Q: What chemical problem does this site on the FeoA domain protein from the Terrabacteria group pose?

A: It combines a strand offering backbone hydrogen bonds, a hydrophobic patch and acidic side chains. A binder has to cover the greasy surface while satisfying the polar groups around it.

Q: The target sequence is: MPLVVVPMGKGVQISKLRVDDKTKRHLANLGILPGEIITLISESSGDLIIKVRGSKLAINKDLAIKIFVN

The starting nanobody is: EVQLVESGGGVVQPGRSLRLSCAASGFTISDNIMHWVRQAPGKGLEWIGNISRSGSTVYNPSLKSLVTISRDDSTNTLYLQMNSLRAEDTAIYYCARDAHPGISVVGDISNLDSWGKGTLVTVSS

The predicted pose of the binder on its target:
Amino acid sequence: MPLVVVPMGKGVQISKLRVDDKTKRHLANLGILPGEIITLISESSGDLIIKVRGSKLAINKDLAIKIFVN
Amino acid sequence: EVQLVESGGGVVQPGRSLRLSCAASGFTISDNIMHWVRQAPGKGLEWIGNISRSGSTVYNPSLKSLVTISRDDSTNTLYLQMNSLRAEDTAIYYCARDAHPGISVVGDISNLDSWGKGTLVTVSS
Repeated sequence: MPLVVVPMGKGVQISKLRVDDKTKRHLANLGILPGEIITLISESSGDLIIKVRGSKLAINKDLAIKIFVN
Repeated sequence: EVQLVESGGGVVQPGRSLRLSCAASGFTISDNIMHWVRQAPGKGLEWIGNISRSGSTVYNPSLKSLVTISRDDSTNTLYLQMNSLRAEDTAIYYCARDAHPGISVVGDISNLDSWGKGTLVTVSS
């Protein structure tokens, strides 16, 4: 299911990323790749703040809609 | 050529407000994540906050009540509004562009690929 519909505070596992290879490599360097657990911290106008391995990341809505979870 | 030019710095009295501007050329600021960063005399760089492509803002928690980031897409200009200025807000203020348009690590300045020369704000005691 899309990451953008997941309840806040719930740890979810990334299933796939519908992004180009350059973006996929960048996300992987930040710990965003299939199999990783991430937690939604907050949402504002579709932009997300998530937590991955202790770091907080701000994700624009046009990228967030391309991230899918189990 | 990508350029960022800050302006609006100067000497202000404590308790006053100041709005800094950052004129961008060579790219569209609304297609990018834009940041403000400052450096007090003798100190390291301190991240102030950013504004996303959608206009959403994230702030350094220690500065959140004192600052507001905005932009004007029609003039390709980024703004930093600072209120209730204190002597410790004396610093060079920089605007910068994130290397990635869609995601940023909150509080991290290591991925900012274009910087302005900065504008000095001095809060006189």

How do they meet?

A: Every structure and outcome here is a computed prediction, not a laboratory measurement. Numbering is sequential along each chain. The binder's CDR3 pairs its backbone with target K56, A58 and N60, and sets I103 against the hydrophobic patch. In CDR2, serines 52, 54 and 56 hydrogen-bond to target D47, and R53 forms a salt bridge with target D62. This design is the first reference, the best so far against which a variant is judged.

Q: Where does G to D at position 102 stand relative to the reference?

A: Far ahead in predicted binding, so it becomes the reference. This CDR3 residue keeps its backbone hydrogen bond to target N60 and now packs against N60 and L63, while binder V105 gains contact with target L57. A side chain probably both fills space and steadies a loop that glycine leaves flexible.

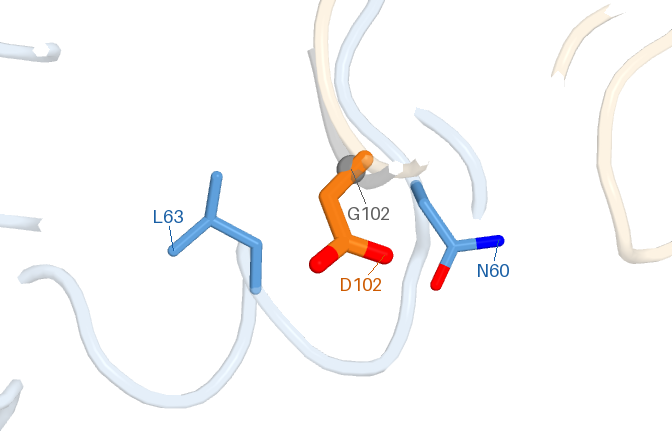
G to D at position 102 beside target N60 and L63, with the old residue gray, the new orange and the target's blue. The close-ups each come from a single predicted structure, whose polar contacts are dashed; the text follows the consensus of the predictions, so the two can differ.

Q: Should S to Y at position 54 be avoided?

A: Yes, predicted binding drops. The CDR2 serine hydrogen-bonds to target D47, whereas tyrosine lies against target N60, K61 and D62, bonding to the last. The new contacts apparently fail to repay the loss at D47.

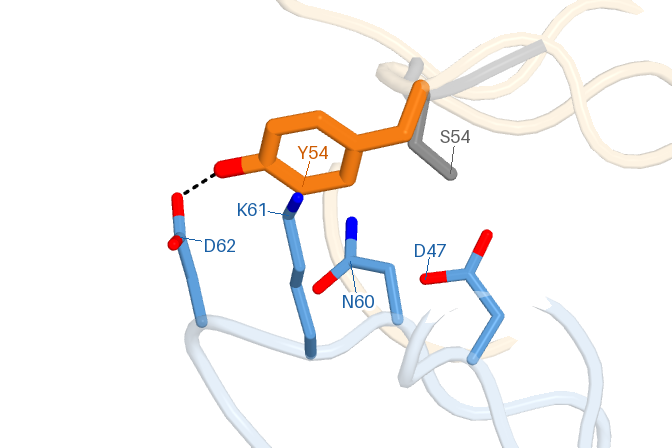
S to Y at position 54, with target D47, N60, K61 and D62.

Q: Does V to H at position 58, with S to F at position 104, make a weaker or stronger partner?

A: Stronger, the prediction suggests, and both replacements carry forward. Binder F104 keeps the backbone bond to target A58 and adds packing there. Binder H58 only grazes target I49, where valine packs, and binder S56 switches its hydrogen bond from target D47 to S44. The phenyl ring may help, but neither replacement is isolated.

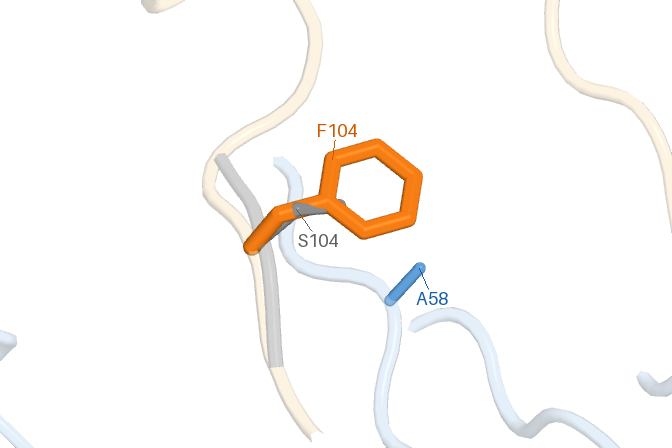
S to F at position 104, with target A58.

Q: Does H to N at position 58 tend to improve or spoil binding?

A: It tends to spoil it, as modelled. Histidine brushes target D47, I49 and A58, while asparagine brushes only I49. Binder S54 also loses its packing against target G46, and binder V106 against L57, so the larger ring may help seat both loops.

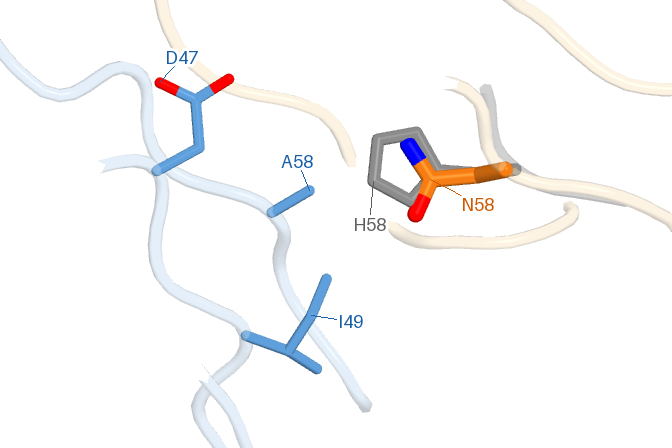
H to N at position 58, with target D47, I49 and A58.

Q: What's the binding outcome of I to L at position 103?

A: A predicted reduction. Isoleucine nestles among target L27, L30, L57, I59 and L63, and leucine retains only L30 and I59. The two are equal in size and similarly greasy, so the position of the branch probably matters.

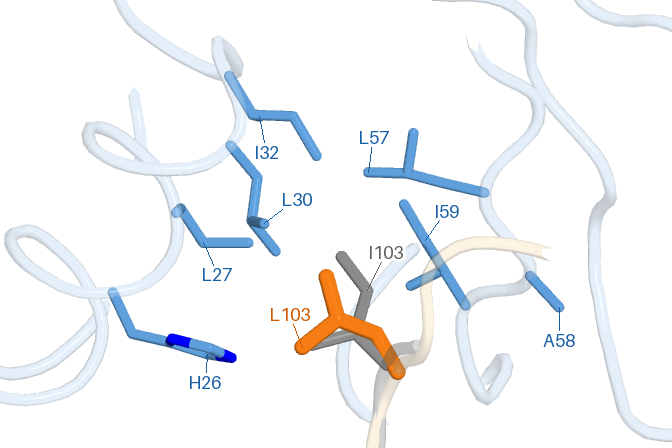
I to L at position 103, with target L27, L30, L57 and I59.

Q: Where does V to T at position 105 stand?

A: Behind the reference, by prediction. Valine rests on target L57, whereas threonine only skims it and nearby residues. Exchanging a methyl for a hydroxyl preserves the shape but likely suits the leucine surface poorly.

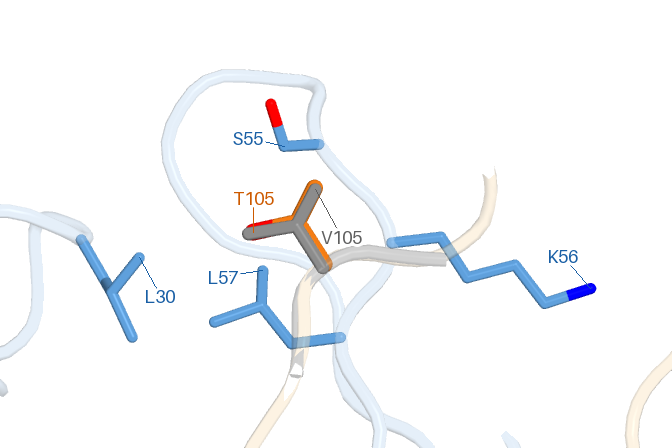
V to T at position 105, with target L30, S55, K56 and L57.

Q: Should R to K at position 53, with I to H at position 103, be avoided?

A: Yes, computed binding drops sharply. Lysine keeps the charge but loses arginine's salt bridge to target D62 and hydrogen bond to N60. Histidine bonds to target H26 but gives up L30 and L57. Shorter reach at 53 and polarity in the hydrophobic patch could both contribute.

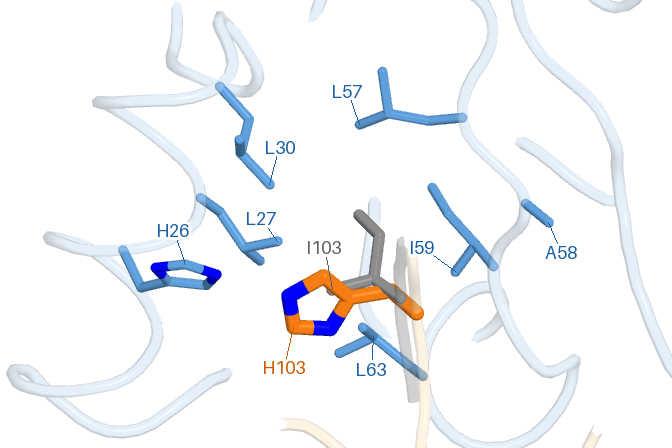
I to H at position 103, with target H26, L27, L30, L57, I59 and L63.

Q: Is the variant with I to L at position 103 and F to Y at position 104 a weaker or stronger partner?

A: Much weaker, it appears from the prediction. Leucine reaches most of the patch here, but both it and binder V105 lose their packing against target L57. Tyrosine keeps phenylalanine's contacts with target A58. Since leucine alone costs less, the added hydroxyl seems to deepen the loss.

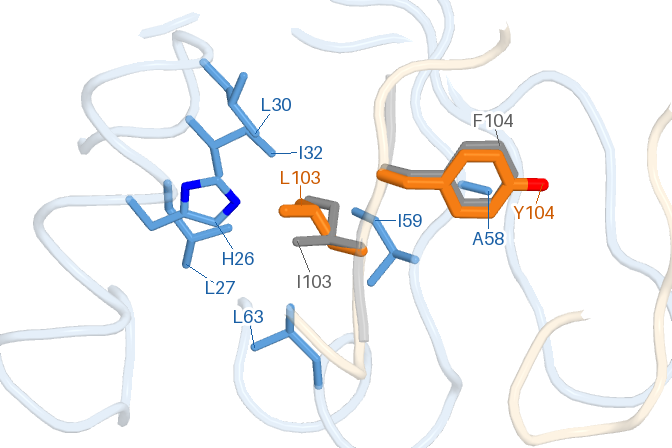
I to L at position 103 and F to Y at position 104, with target L27, L30, A58, I59 and L63.

Q: Does S to N at position 52, with V to A at position 106, improve or spoil binding?

A: It is predicted to spoil it badly. In the reference, binder S52 hydrogen-bonds to target D47, and binder V106 packs against target K56 and L57. The variant cannot be placed reliably on the target, so its contacts offer no explanation.

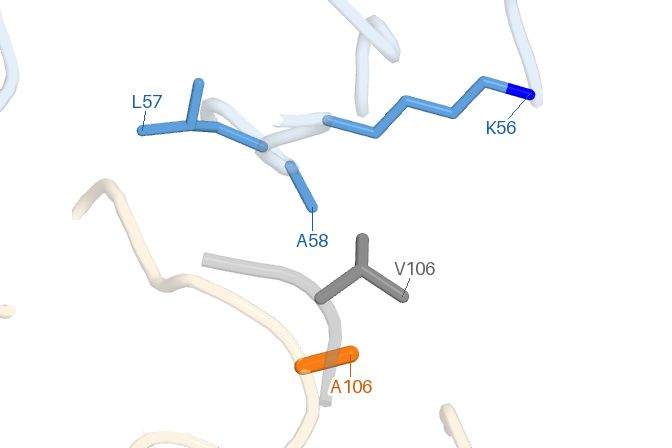
V to A at position 106, with target K56, L57 and A58.

Q: What's the outcome of F to D at position 104?

A: A large reduction in expected binding. The backbone bond to target A58 survives, but the packing there disappears, as does that of binder V105 against target L57. Strand pairing seems to need nonpolar cover here, which a short, charged side chain cannot supply.

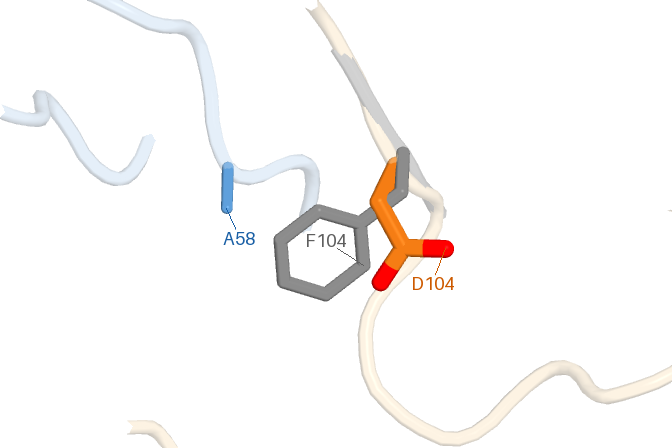
F to D at position 104, with target A58.

Q: Where does R to V at position 53, with F to Y at position 104, stand?

A: Far behind the reference in modelled binding. Valine makes no lasting contact, forfeiting arginine's bonds to target N60 and D62, while tyrosine meets target A58 as phenylalanine does. The lost salt bridge is a plausible cause, though tyrosine may share the blame.

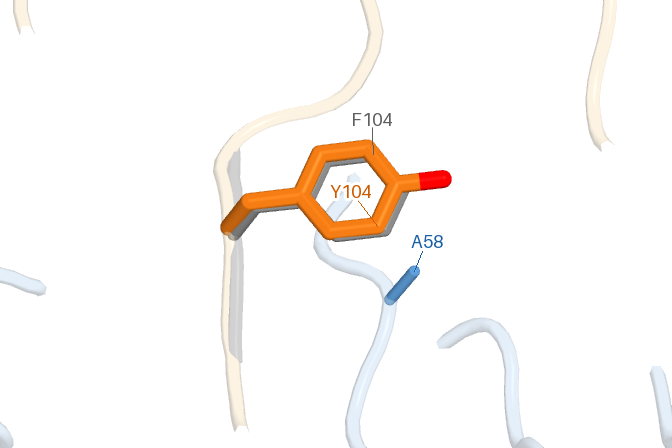
F to Y at position 104, with target A58.

Q: Should H to Y at position 58, with V to I at position 106, be avoided?

A: No, the pair boosts predicted binding and gives the new reference. Where histidine makes glancing contact, tyrosine hydrogen-bonds to target D47 and packs against I49 and A58. Isoleucine keeps valine's contacts with target K56 and L57. A hydroxyl-tipped ring seems suited to an acid beside nonpolar residues, although the credit cannot be divided.

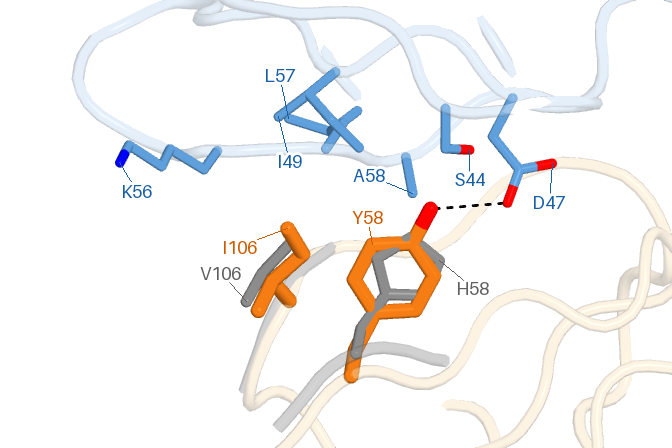
H to Y at position 58 and V to I at position 106, with target D47, I49, K56, L57 and A58.

Q: Does F to Y at position 104, with I to V at position 106, make a weaker or stronger partner?

A: Far weaker, as computed. Both positions keep their contacts, though binder Y58 no longer packs against target A58. That hardly explains so large a drop, but valine at 106 serves in earlier references, so suspicion falls on tyrosine at 104.

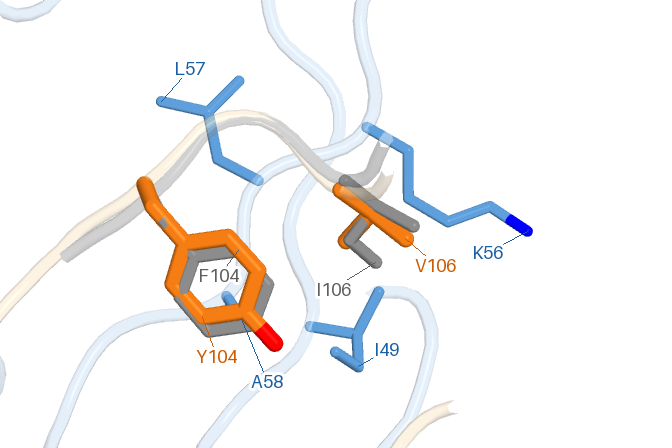
F to Y at position 104 and I to V at position 106, with target I49, K56, L57 and A58.

Q: Does I to E at position 106 tend to improve or spoil binding?

A: It tends to spoil it in the prediction. Glutamate keeps the backbone bond and packing with target K56, but forms no salt bridge to it and loses L57. Hydrophobic contact appears more useful here than an opposite charge.

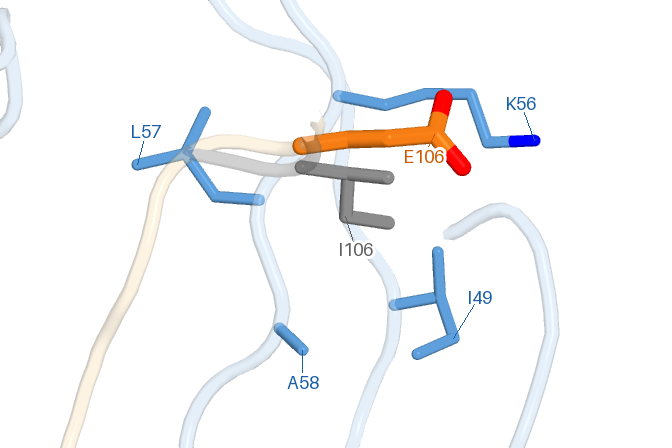
I to E at position 106, with target I49, K56, L57 and A58.

Q: What's the outcome of D to V at position 102, with I to W at position 106?

A: A large predicted reduction. Valine keeps aspartate's contacts, and tryptophan adds target I49 and A58. However, binder I103 loses target L27 and L63, and binder R53 its bond to target N60. Either replacement might be nudging CDR3 out of the patch.

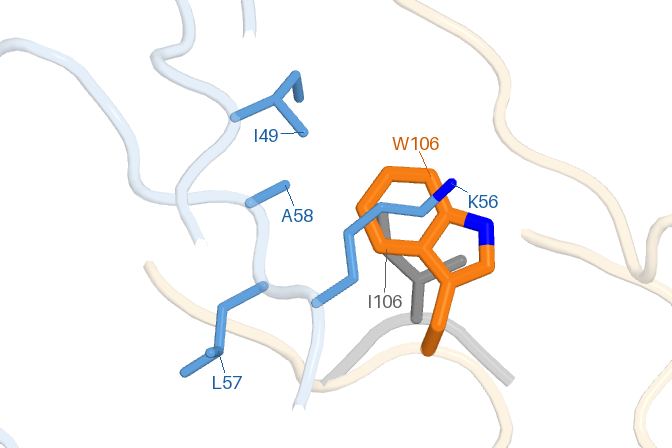
I to W at position 106, with target I49, K56, L57 and A58.

Q: Where does S to K at position 52, with Y to F at position 58, stand?

A: Behind the reference, as modelled. Lysine trades serine's hydrogen bond to target D47 for a salt bridge, while phenylalanine keeps the packing against target I49 and A58 but cannot bond to D47. Binder R53 also loses its bonds to target N60 and D62, so the new bridge may not cover the losses.

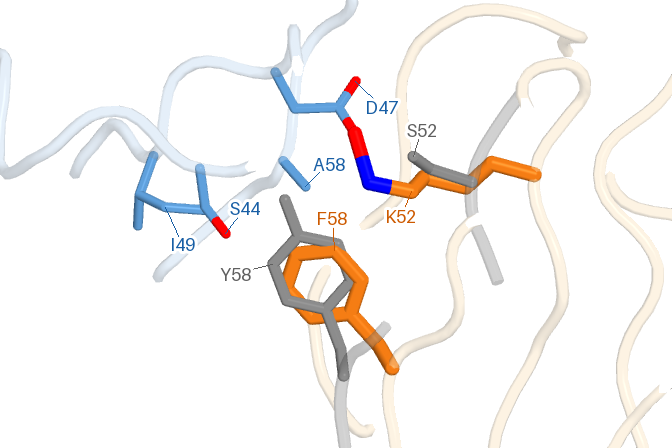
S to K at position 52 and Y to F at position 58, with target S44, D47, I49 and A58.

Q: Which design is best overall?

A: The one carrying Y58, D102, F104 and I106, which has a confidently modelled interface and is predicted to bind far better than the start. Its sequence is: EVQLVESGGGVVQPGRSLRLSCAASGFTISDNIMHWVRQAPGKGLEWIGNISRSGSTYYNPSLKSLVTISRDDSTNTLYLQMNSLRAEDTAIYYCARDAHPDIFVIGDISNLDSWGKGTLVTVSS

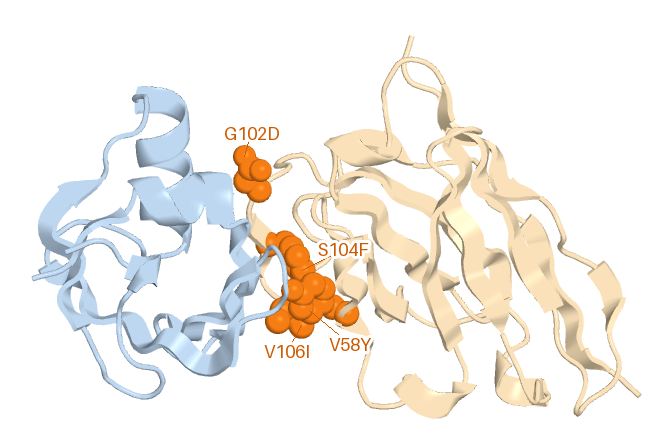
The final complex, with the target pale blue, the binder pale orange and side chains that differ from the start as orange spheres.

Q: What does this target want from a binder?

A: The predictions favor a CDR3 whose backbone at 102, 104 and 106 pairs with target N60, A58 and K56. Along that loop, they prefer aspartate to glycine at 102, isoleucine at 103 in the hydrophobic patch, phenylalanine at 104 over target A58, and branched nonpolar side chains at 105 and 106 against target L57. In CDR2, they favor serines at 52 and 54 and tyrosine at 58 around target D47, with arginine at 53 reaching target D62.

They disfavor leucine at 103, tyrosine at 54 and the polar or charged replacements tried from 103 to 106. Variants that lose binder R53 or carry tyrosine at 104 also fare poorly, though always alongside another replacement. Extra contacts seem to be a poor bargain when they disturb the binder's hold on the hydrophobic patch or on either target acid.